# Side-chain swaps in a nanobody against a HEPN domain-containing protein

A loop tyrosine, the first in a run of aromatic residues, marked the site modelled on this HEPN domain-containing protein. The site also took in neighbouring helices and a second loop bearing charged and polar side chains.

Target sequence: MREEILLYLDRAKKFRRNAEFNFRNNDYDLAMFHIEMAMQLLIKAKLLHLKGYFEKTYSLRKLLSELEDVEGVNDFMKKYRVVLRNLERAYITSRYYFEEFFEDEVEEAFKALSELEEILWRE

Starting nanobody sequence: EVQLVESGGGLVQAGESLRLSCAASGSLSDDAVMGWYRQPPGKQREGVAAITSDGEAYYAESVKGRFAISKANAKNTVYLQMNSLRPEDTAVYYCKVLDGDDEYWGQGTQVTVSS

Structure prediction before any mutation:
């Protein structure tokens, strides 16, 4: 359990680094994909830490709803409702190679990722 | 264990329609994403369409307005209605299901569109 949580957090950092590289190279669809992967891992790690399991779903919003008792999570979900929907879309579209995203969407997604990490893992 | 069974492929003339179906056997979560890929002759596999559990549909740009994906509630079955078919739509069409981190693929069904 503890080792798996640390692995998830380490992988989230690697996905964030990949997203930063994609963004610098104007690969916005791939940046969004890697941000989604990083965010998913942060949430799953927290669920494993607090509950020992998580629901089998791609939905960031469904996973976050399982953390509604954590201070700041509900406000985060309200603040970033559009970003979360776009990241969930990136999970699907990158798997199917359908869609491109824009620079400002990626910038907001990085902001959301950083804020969520502080909410879930500020220690 | 999840198995996907596709049907509905075949040989058609340009401008005609086909309907593909894919039935999933076994247990899928309520949030599984179901969809279709295709592999044209001599090319890499490419995404065609996907549908979420909530019914939100996504399409490759090349098929928008011609193809429609739909889902039979409670049957774990996804359909691809392919209208106004063109020779470039010729491919092996694969059903794909994303269920959390799990990916399931069908065996593929051949669609051939002659001019």
């Amino acid at each position: 359990m503890r080792e798996e949580i640390l692995l998830y957090l380490d992988r989230a950092k690697k996905f964030r680094r990949n997203a930063e590289f994609n963004f610098r190279n104007n690969d916005y669809d791939l940046a969004m994909f890697h941000i989604e992967m990083a965010m998913q891992l942060l949430i799953k790690a927290k669920l494993l830490h607090l509950k020992g399991y998580f629901e089998k779903t791609y939905s960031l919003r469904k996973l976050l709803s399982e953390l509604e008792d954590v201070e700041g999570v509900n406000d985060f979900m309200k603040k970033y409702r559009v970003v979360l929907r776009n990241l969930e879309r990136a999970y699907i579209t990158s798997r199917y190679y359908f869609e491109e995203f824009f620079e400002d969407e990626v910038e907001e997604a990085f902001k959301a990722l950083s804020e969520l990490e502080e909410i879930l893992w500020r220690e | 264990e999840v198995q996907l069974v596709e049907s509905g492929g075949g040989l058609v003339q340009a401008g005609e329609s086909l309907r593909l179906s894919c039935a999933a056997s076994g247990s899928l979560s309520d949030d599984a994403v179901m969809g279709w890929y295709r592999q044209p002759p001599g090319k890499q596999r490419e995404g065609v369409a996907a549908i979420t559990s909530d019914g939100e549909a996504y399409y490759a740009e090349s098929v928008k307005g011609r193809f429609a994906i739909s889902k039979a509630n409670a049957k774990n079955t996804v359909y691809l209605q392919m209208n106004s078919l063109r020779p470039e739509d010729t491919a092996v069409y694969y059903c794909k299901v994303l269920d959390g981190d799990d990916e399931y693929w069908g065996q593929g069904t051949q669609v051939t569109v002659s001019s």

All structures and effects on binding described here came from computation, and none was measured in the laboratory. Residues were numbered sequentially along each chain, not by an antibody convention.

In the starting model, that tyrosine, target Tyr96, lay against binder Tyr37 and Ala50. CDR1 met the target loop around Thr57, CDR2 covered target Ile92 and Phe98, and acidic CDR3 residues paired with target Lys44, Lys56 and Arg95. Each design was made from, and compared with, the reference: the best design so far, initially the starting nanobody.

## 1. Tyr59 to Ile and Asp99 to Gln

Binder Tyr59 in CDR2, which only grazed target Phe98, became Ile, while Asp99 in CDR3, which lay against target Lys56 in a salt bridge, became Gln. The design ranked worse and was set aside. It could not be placed reliably on the target. Loss of the charge pair was a plausible cause, but the two swaps were not tested separately.

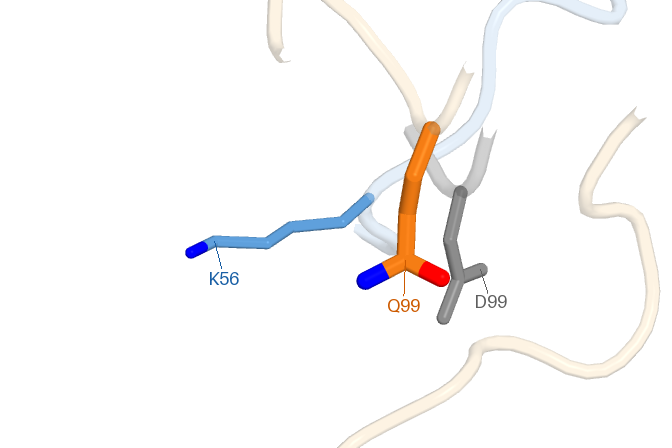
Binder Asp99 to Gln beside target Lys56, with the old side chain in gray, the new one in orange and the target residue in blue. Only one of the repeated predictions is pictured each time, with dashes for its possible hydrogen bonds; the text counts only contacts that most of the models share.

## 2. Asp102 to Asn

Binder Asp102 in CDR3, another salt-bridge partner of target Lys56, was swapped for Asn. Predicted affinity decreased, and the reference stood. No dependable pose emerged. Because Asn keeps nearly the shape of Asp while removing its charge, the result suggested that negative charge mattered beside this lysine.

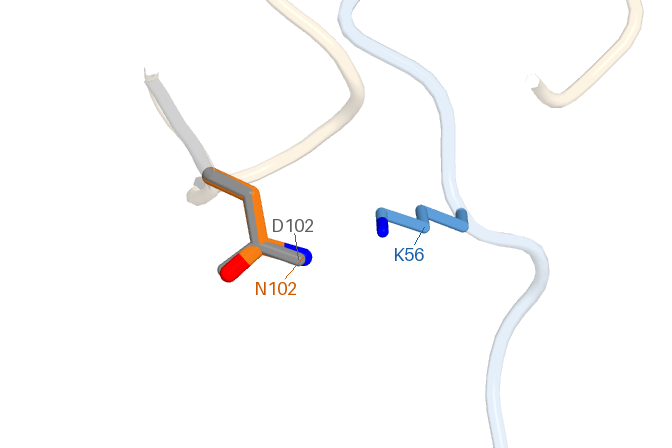
Binder Asp102 to Asn near target Lys56, with the variant laid onto the earlier design's pose.

## 3. Tyr58 to Val

Val replaced binder Tyr58, a CDR2 residue that rested on target Arg89, Ile92, Thr93 and Phe98. This design ranked far worse and was dropped. Its binding geometry was uncertain, but Val was probably too short to cover a patch stretching from the helix to the aromatic loop.

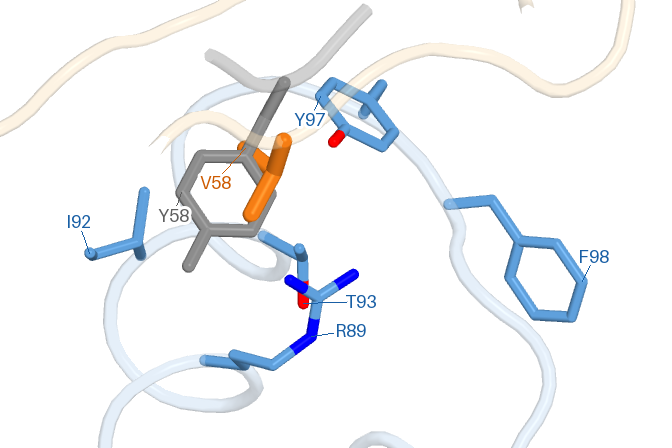
Binder Tyr58 to Val with target Arg89, Ile92, Thr93, Tyr97 and Phe98.

## 4. Val33 to Phe

In CDR1, binder Val33 sat against target Tyr58 and Ile92 and was swapped for Phe. The swap was predicted to impair binding, so Val stayed. The model gave no trustworthy placement. Both side chains are hydrophobic, which pointed to size or shape: a phenyl ring may not have fitted the space available.

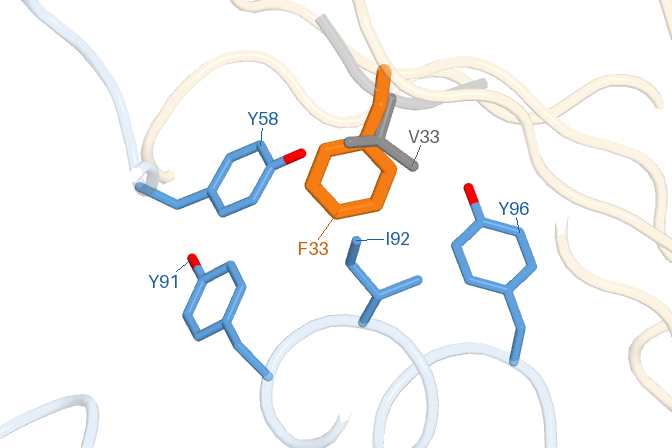
Binder Val33 to Phe among target Tyr58, Tyr91, Ile92 and Tyr96.

## 5. Asp31 to Tyr and Tyr58 to Ile

Binder Asp31 in CDR1, which hydrogen-bonded to target Thr57 and formed a salt bridge with Lys62, became Tyr. Binder Tyr58, lying on target Arg89, Ile92, Thr93 and Phe98, became Ile. Predicted affinity increased, and the design became the reference.

Binder Tyr31 hydrogen-bonded to target Glu55 and lay along Glu55, Lys56, Thr57 and Lys62, while binder Ile58 kept its predecessor's partners. A backbone hydrogen bond appeared between binder Gly47 and target Tyr96. Binder Ser29 and Tyr37 lost their hydrogen bonds to the target backbone, and Asp99 its packing against target Lys56. The broad contact of Tyr31 may have outweighed these losses, and Ile may have reached where Val could not, but neither swap could be credited alone.

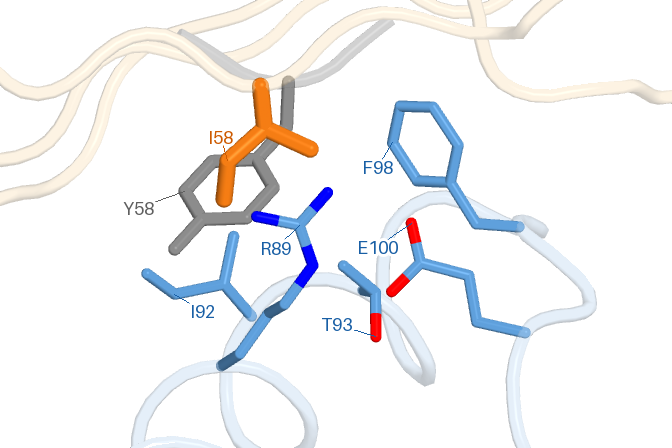
Binder Tyr58 to Ile with target Arg89, Ile92, Thr93 and Phe98.

## 6. Tyr31 to Arg

The newly introduced binder Tyr31, spread over the target loop and hydrogen-bonded to its Glu55, was swapped for Arg. Predicted affinity decreased sharply, and Tyr was retained. Arg made only a hydrogen bond to the backbone of target Lys56. The ring's packing was gone, and a positive charge was probably unwelcome near target Lys56 and Lys62.

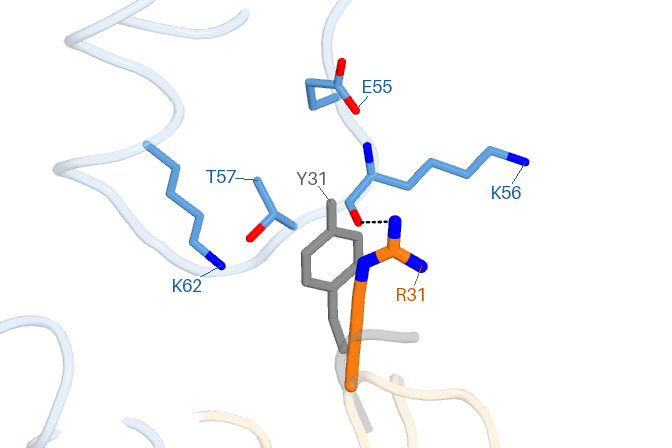
Binder Tyr31 to Arg beside target Glu55, Lys56, Thr57 and Lys62.

## 7. Lys96 to Val

Binder Lys96 in CDR3 was swapped for Val. The lysine had hydrogen-bonded to the backbone of target Arg95 and held target Tyr96 through packing and a hydrogen bond from its own backbone. The design ranked worse and was not kept.

Val made no lasting target contact. Binder Tyr37 gained a hydrogen bond to the backbone of target Ile92, while binder Ile58 lost touch with that residue. The position seemed to need the reach and polar tip of Lys.

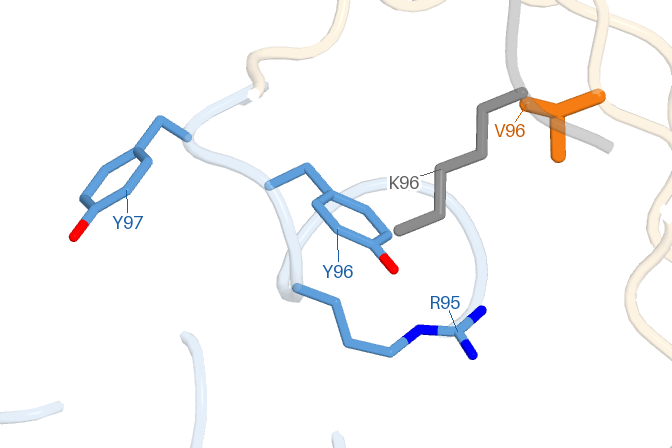
Binder Lys96 to Val with target Arg95, Tyr96 and Tyr97.

## 8. Leu98 to Val

Binder Leu98 in CDR3, in contact with target Arg95 and Tyr96, was shortened to Val. Predicted affinity was essentially unchanged, and the reference kept Leu. Val touched the same residues, suggesting that a smaller aliphatic side chain could do the same job.

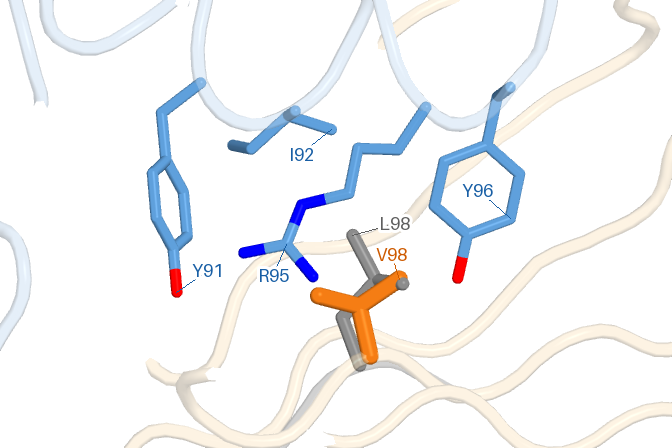
Binder Leu98 to Val among target Tyr91, Ile92, Arg95 and Tyr96.

## 9. Asp101 to Leu

Leu replaced binder Asp101 in CDR3. The Asp had paired with target Lys44 in the starting model but had no stable partner in the current reference. The swap was predicted to improve binding and was carried forward.

Leu101 settled against target Tyr8, Met37, Gln40 and Leu41, a largely nonpolar helical surface. Covering it with a hydrocarbon side chain would avoid the cost of stripping water from a carboxylate. This apparently outweighed the packing lost between binder Ile58 and target Arg89, and between binder Ala60 and target Phe98.

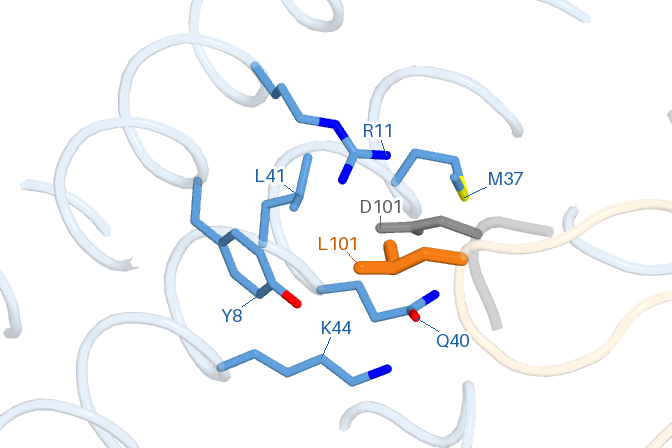
Binder Asp101 to Leu with target Tyr8, Met37, Gln40, Leu41 and Lys44, the old binder laid onto the new pose.

## 10. Tyr31 to Leu

Binder Tyr31, now touching target Glu55, Thr57 and Lys62, was swapped for Leu. The design ranked far worse, leaving the reference in place. Leu contacted target Lys56 and Thr57 but neither hydrogen-bonded to Glu55 nor reached Lys62. Taken with the Arg swap, this implied that neither length nor hydrophobicity could substitute for a flat ring with a hydroxyl.

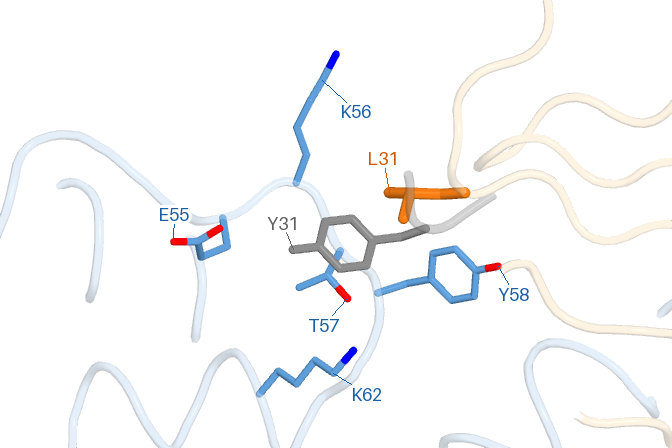
Binder Tyr31 to Leu beside target Glu55, Lys56, Thr57 and Lys62.

## 11. Leu98 to Asn

Binder Leu98, which in this reference lay against target Tyr91, Arg95 and Tyr96, became Asn. A large decrease in predicted affinity followed, and Leu stayed. The complex had no reliable pose. Since the smaller Val had been tolerated, polarity was the likelier problem, an amide being poorly suited to burial among aromatic rings.

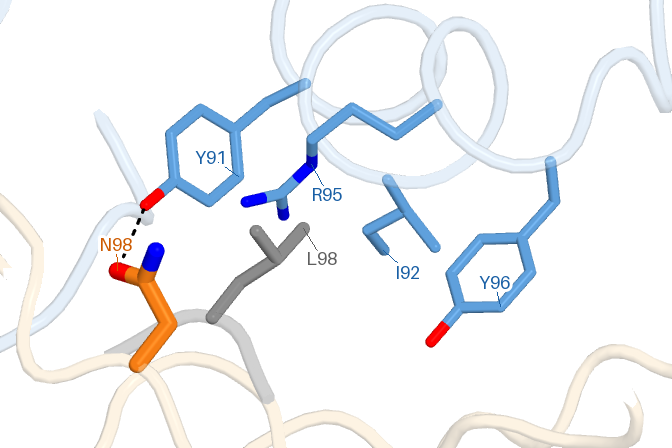
Binder Leu98 to Asn among target Tyr91, Ile92, Arg95 and Tyr96.

## 12. Ala50 to Val

In CDR2, binder Ala50 touched target Tyr96 and was swapped for Val. The design ranked better and took over as the reference. Val kept that contact and also reached target Ile92. Its extra methyl groups probably filled a small hydrophobic gap between the helix and the loop.

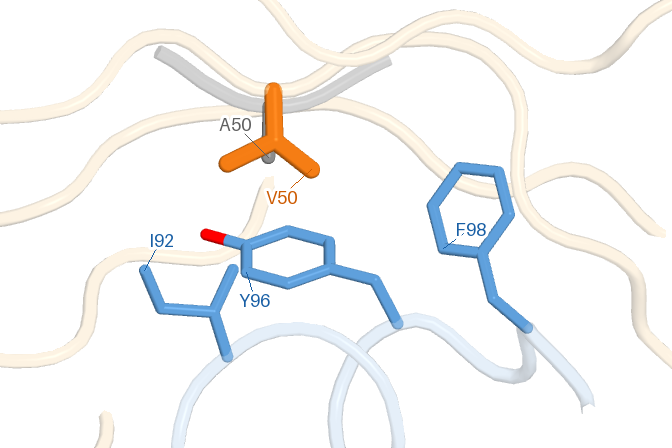
Binder Ala50 to Val with target Ile92, Tyr96 and Phe98.

## 13. Gly100 to Thr

Thr replaced binder Gly100, whose backbone hydrogen-bonded to target Tyr91 from CDR3. The swap was predicted to impair binding severely and was discarded. No pose was secure enough to reveal the cause. A branched side chain may have collided with the target or disfavored a loop conformation open to glycine.

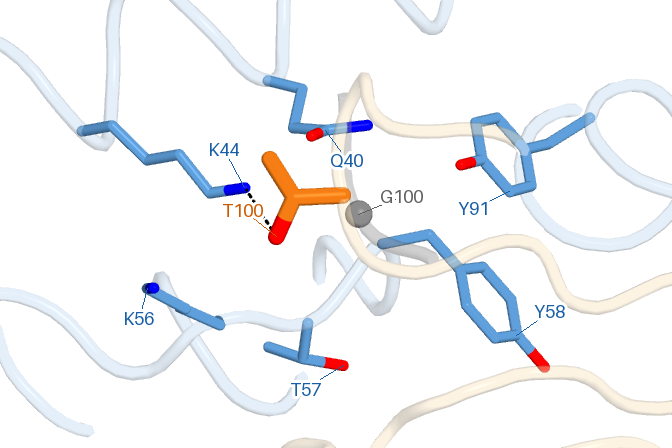
Binder Gly100 to Thr with target Gln40, Lys44, Lys56, Tyr58 and Tyr91.

## 14. Lys96 to Ile and Leu101 to Asn

Binder Lys96, which engaged target Arg95 and Tyr96, became Ile, and binder Leu101, seated on target Tyr8, Met37, Gln40 and Leu41, became Asn. The design ranked far worse, and neither swap was kept.

Ile96 had no persistent contact, and Asn101 left the helical patch to hydrogen-bond with target Tyr91. Binder Tyr37, Gly47 and Glu56 gained contacts with target Phe98, Tyr97 and Arg85, respectively, while binder Ser29, Leu98 and Asp99 each lost some packing. Earlier single swaps at these positions suggested that both changes contributed, though their shares were unknown.

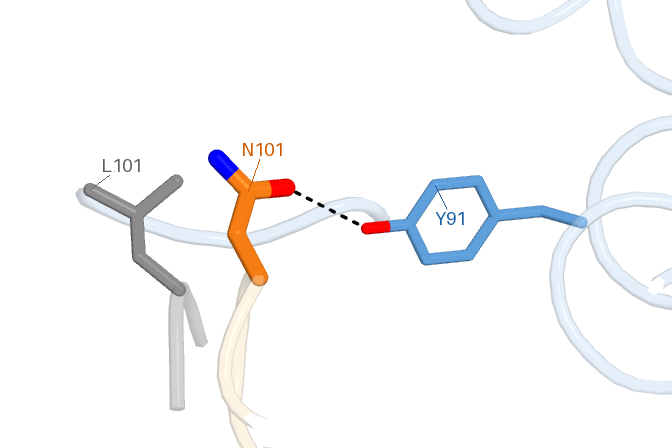
Binder Leu101 to Asn near target Tyr91, with the old binder laid onto the new pose.

## 15. Gly35 to Leu

Binder Gly35 in CDR1, hydrogen-bonded through its backbone to target Tyr96, was swapped for Leu. Predicted affinity decreased steeply, so Gly remained.

Leu35 held no contact with the target. Binder Lys96 gained a hydrogen bond to target Tyr96, but binder Ile58 traded target Phe98 for Arg89, and binder Leu101 lost target Tyr8 and Leu41. The added bulk probably crowded the space for target Tyr96 and disturbed packing farther away.

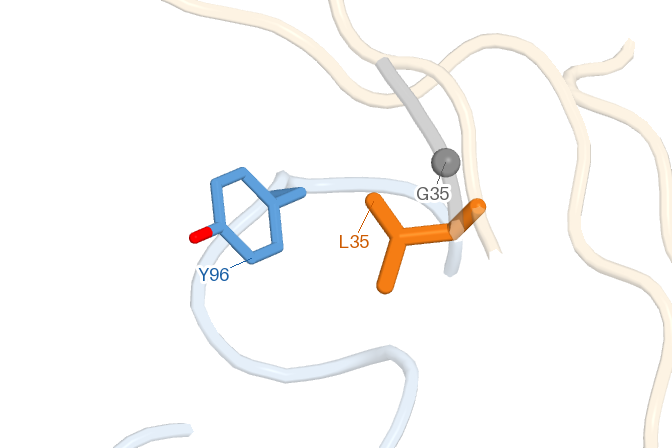
Binder Gly35 to Leu beside target Tyr96.

## 16. Glu103 to Tyr

Binder Glu103 in CDR3, which lay against target Arg95 and formed a salt bridge with it, became Tyr. The result ranked far worse than the reference and was dropped. Tyr found no steady partner, suggesting that charge pairing had anchored this position and that a neutral ring could not replace it.

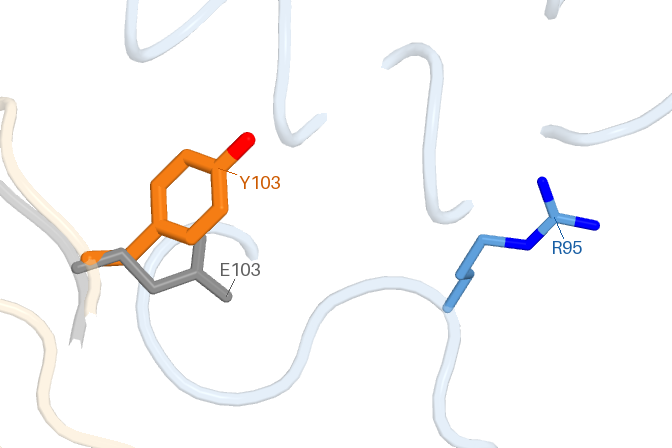
Binder Glu103 to Tyr beside target Arg95.

## 17. Ser29 to His

His replaced binder Ser29, a CDR1 residue touching target Lys56. This swap was predicted to impair binding and was not adopted.

His29 made no stable contact, and the nanobody shifted on the target. Binder Val33, Gly47 and Ile58 gained contacts with target Tyr96, Tyr97 and Thr93, respectively, but binder Tyr31 lost its hydrogen bond to target Glu55 and its packing against Thr57 and Lys62. The larger side chain may have acted indirectly, by unseating Tyr31.

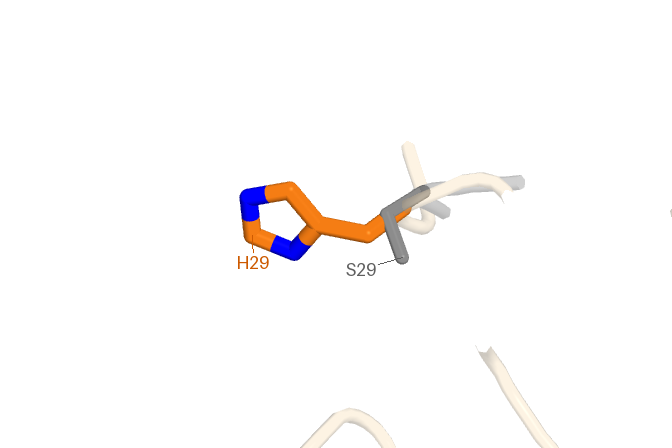
Binder Ser29 to His, with the old binder laid onto the new pose and no target residue near enough to be drawn.

## The final design and what the target favored

Design 12 was the best overall and ranked far better than the starting nanobody, with a confidently predicted interface. It carried Asp31 to Tyr, Ala50 to Val, Tyr58 to Ile and Asp101 to Leu.

Final nanobody sequence: EVQLVESGGGLVQAGESLRLSCAASGSLSDYAVMGWYRQPPGKQREGVAVITSDGEAIYAESVKGRFAISKANAKNTVYLQMNSLRPEDTAVYYCKVLDGLDEYWGQGTQVTVSS

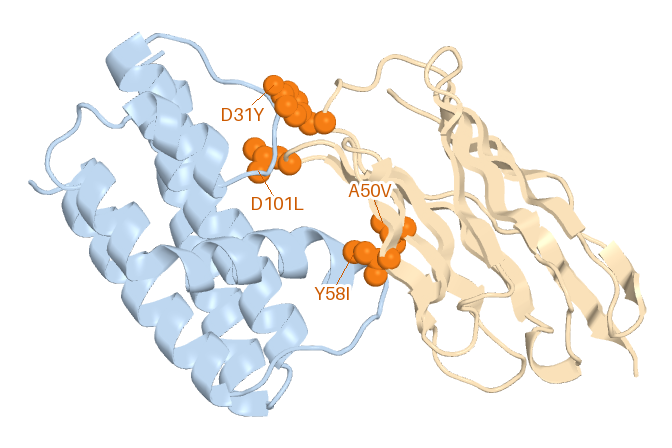
The whole final complex, with the target in pale blue, the binder in pale orange and side chains that differ from the start as orange spheres.

The predictions favored a close fit around target Tyr96, supplied by binder Gly35, a long, polar Lys96, a modestly enlarged Val50 and an aliphatic residue at 98, either Leu or Val. The binder framework added a backbone hydrogen bond from Gly47 to that tyrosine, and contacts from Tyr37 and Arg45 to target Tyr97. Nearby, binder position 33 suited a compact Val, and position 58 accepted Tyr or, alongside Tyr31, Ile.

Around this core, the predictions favored binder Tyr31 along the target's Glu55 loop, and hydrophobic Leu101, preceded by Gly100, on the helical patch around target Met37. They also favored acidic binder residues facing basic ones: Glu103 at target Arg95, and Asp102, probably with Asp99, at target Lys56.

The binder changes to avoid, by the same predictions, were added bulk at 29, 33, 35 or 100, a short Val at 58 or 96, polar side chains at 98 or 101, loss of the tyrosine at 31, and removal of the negative charge at 102 or 103.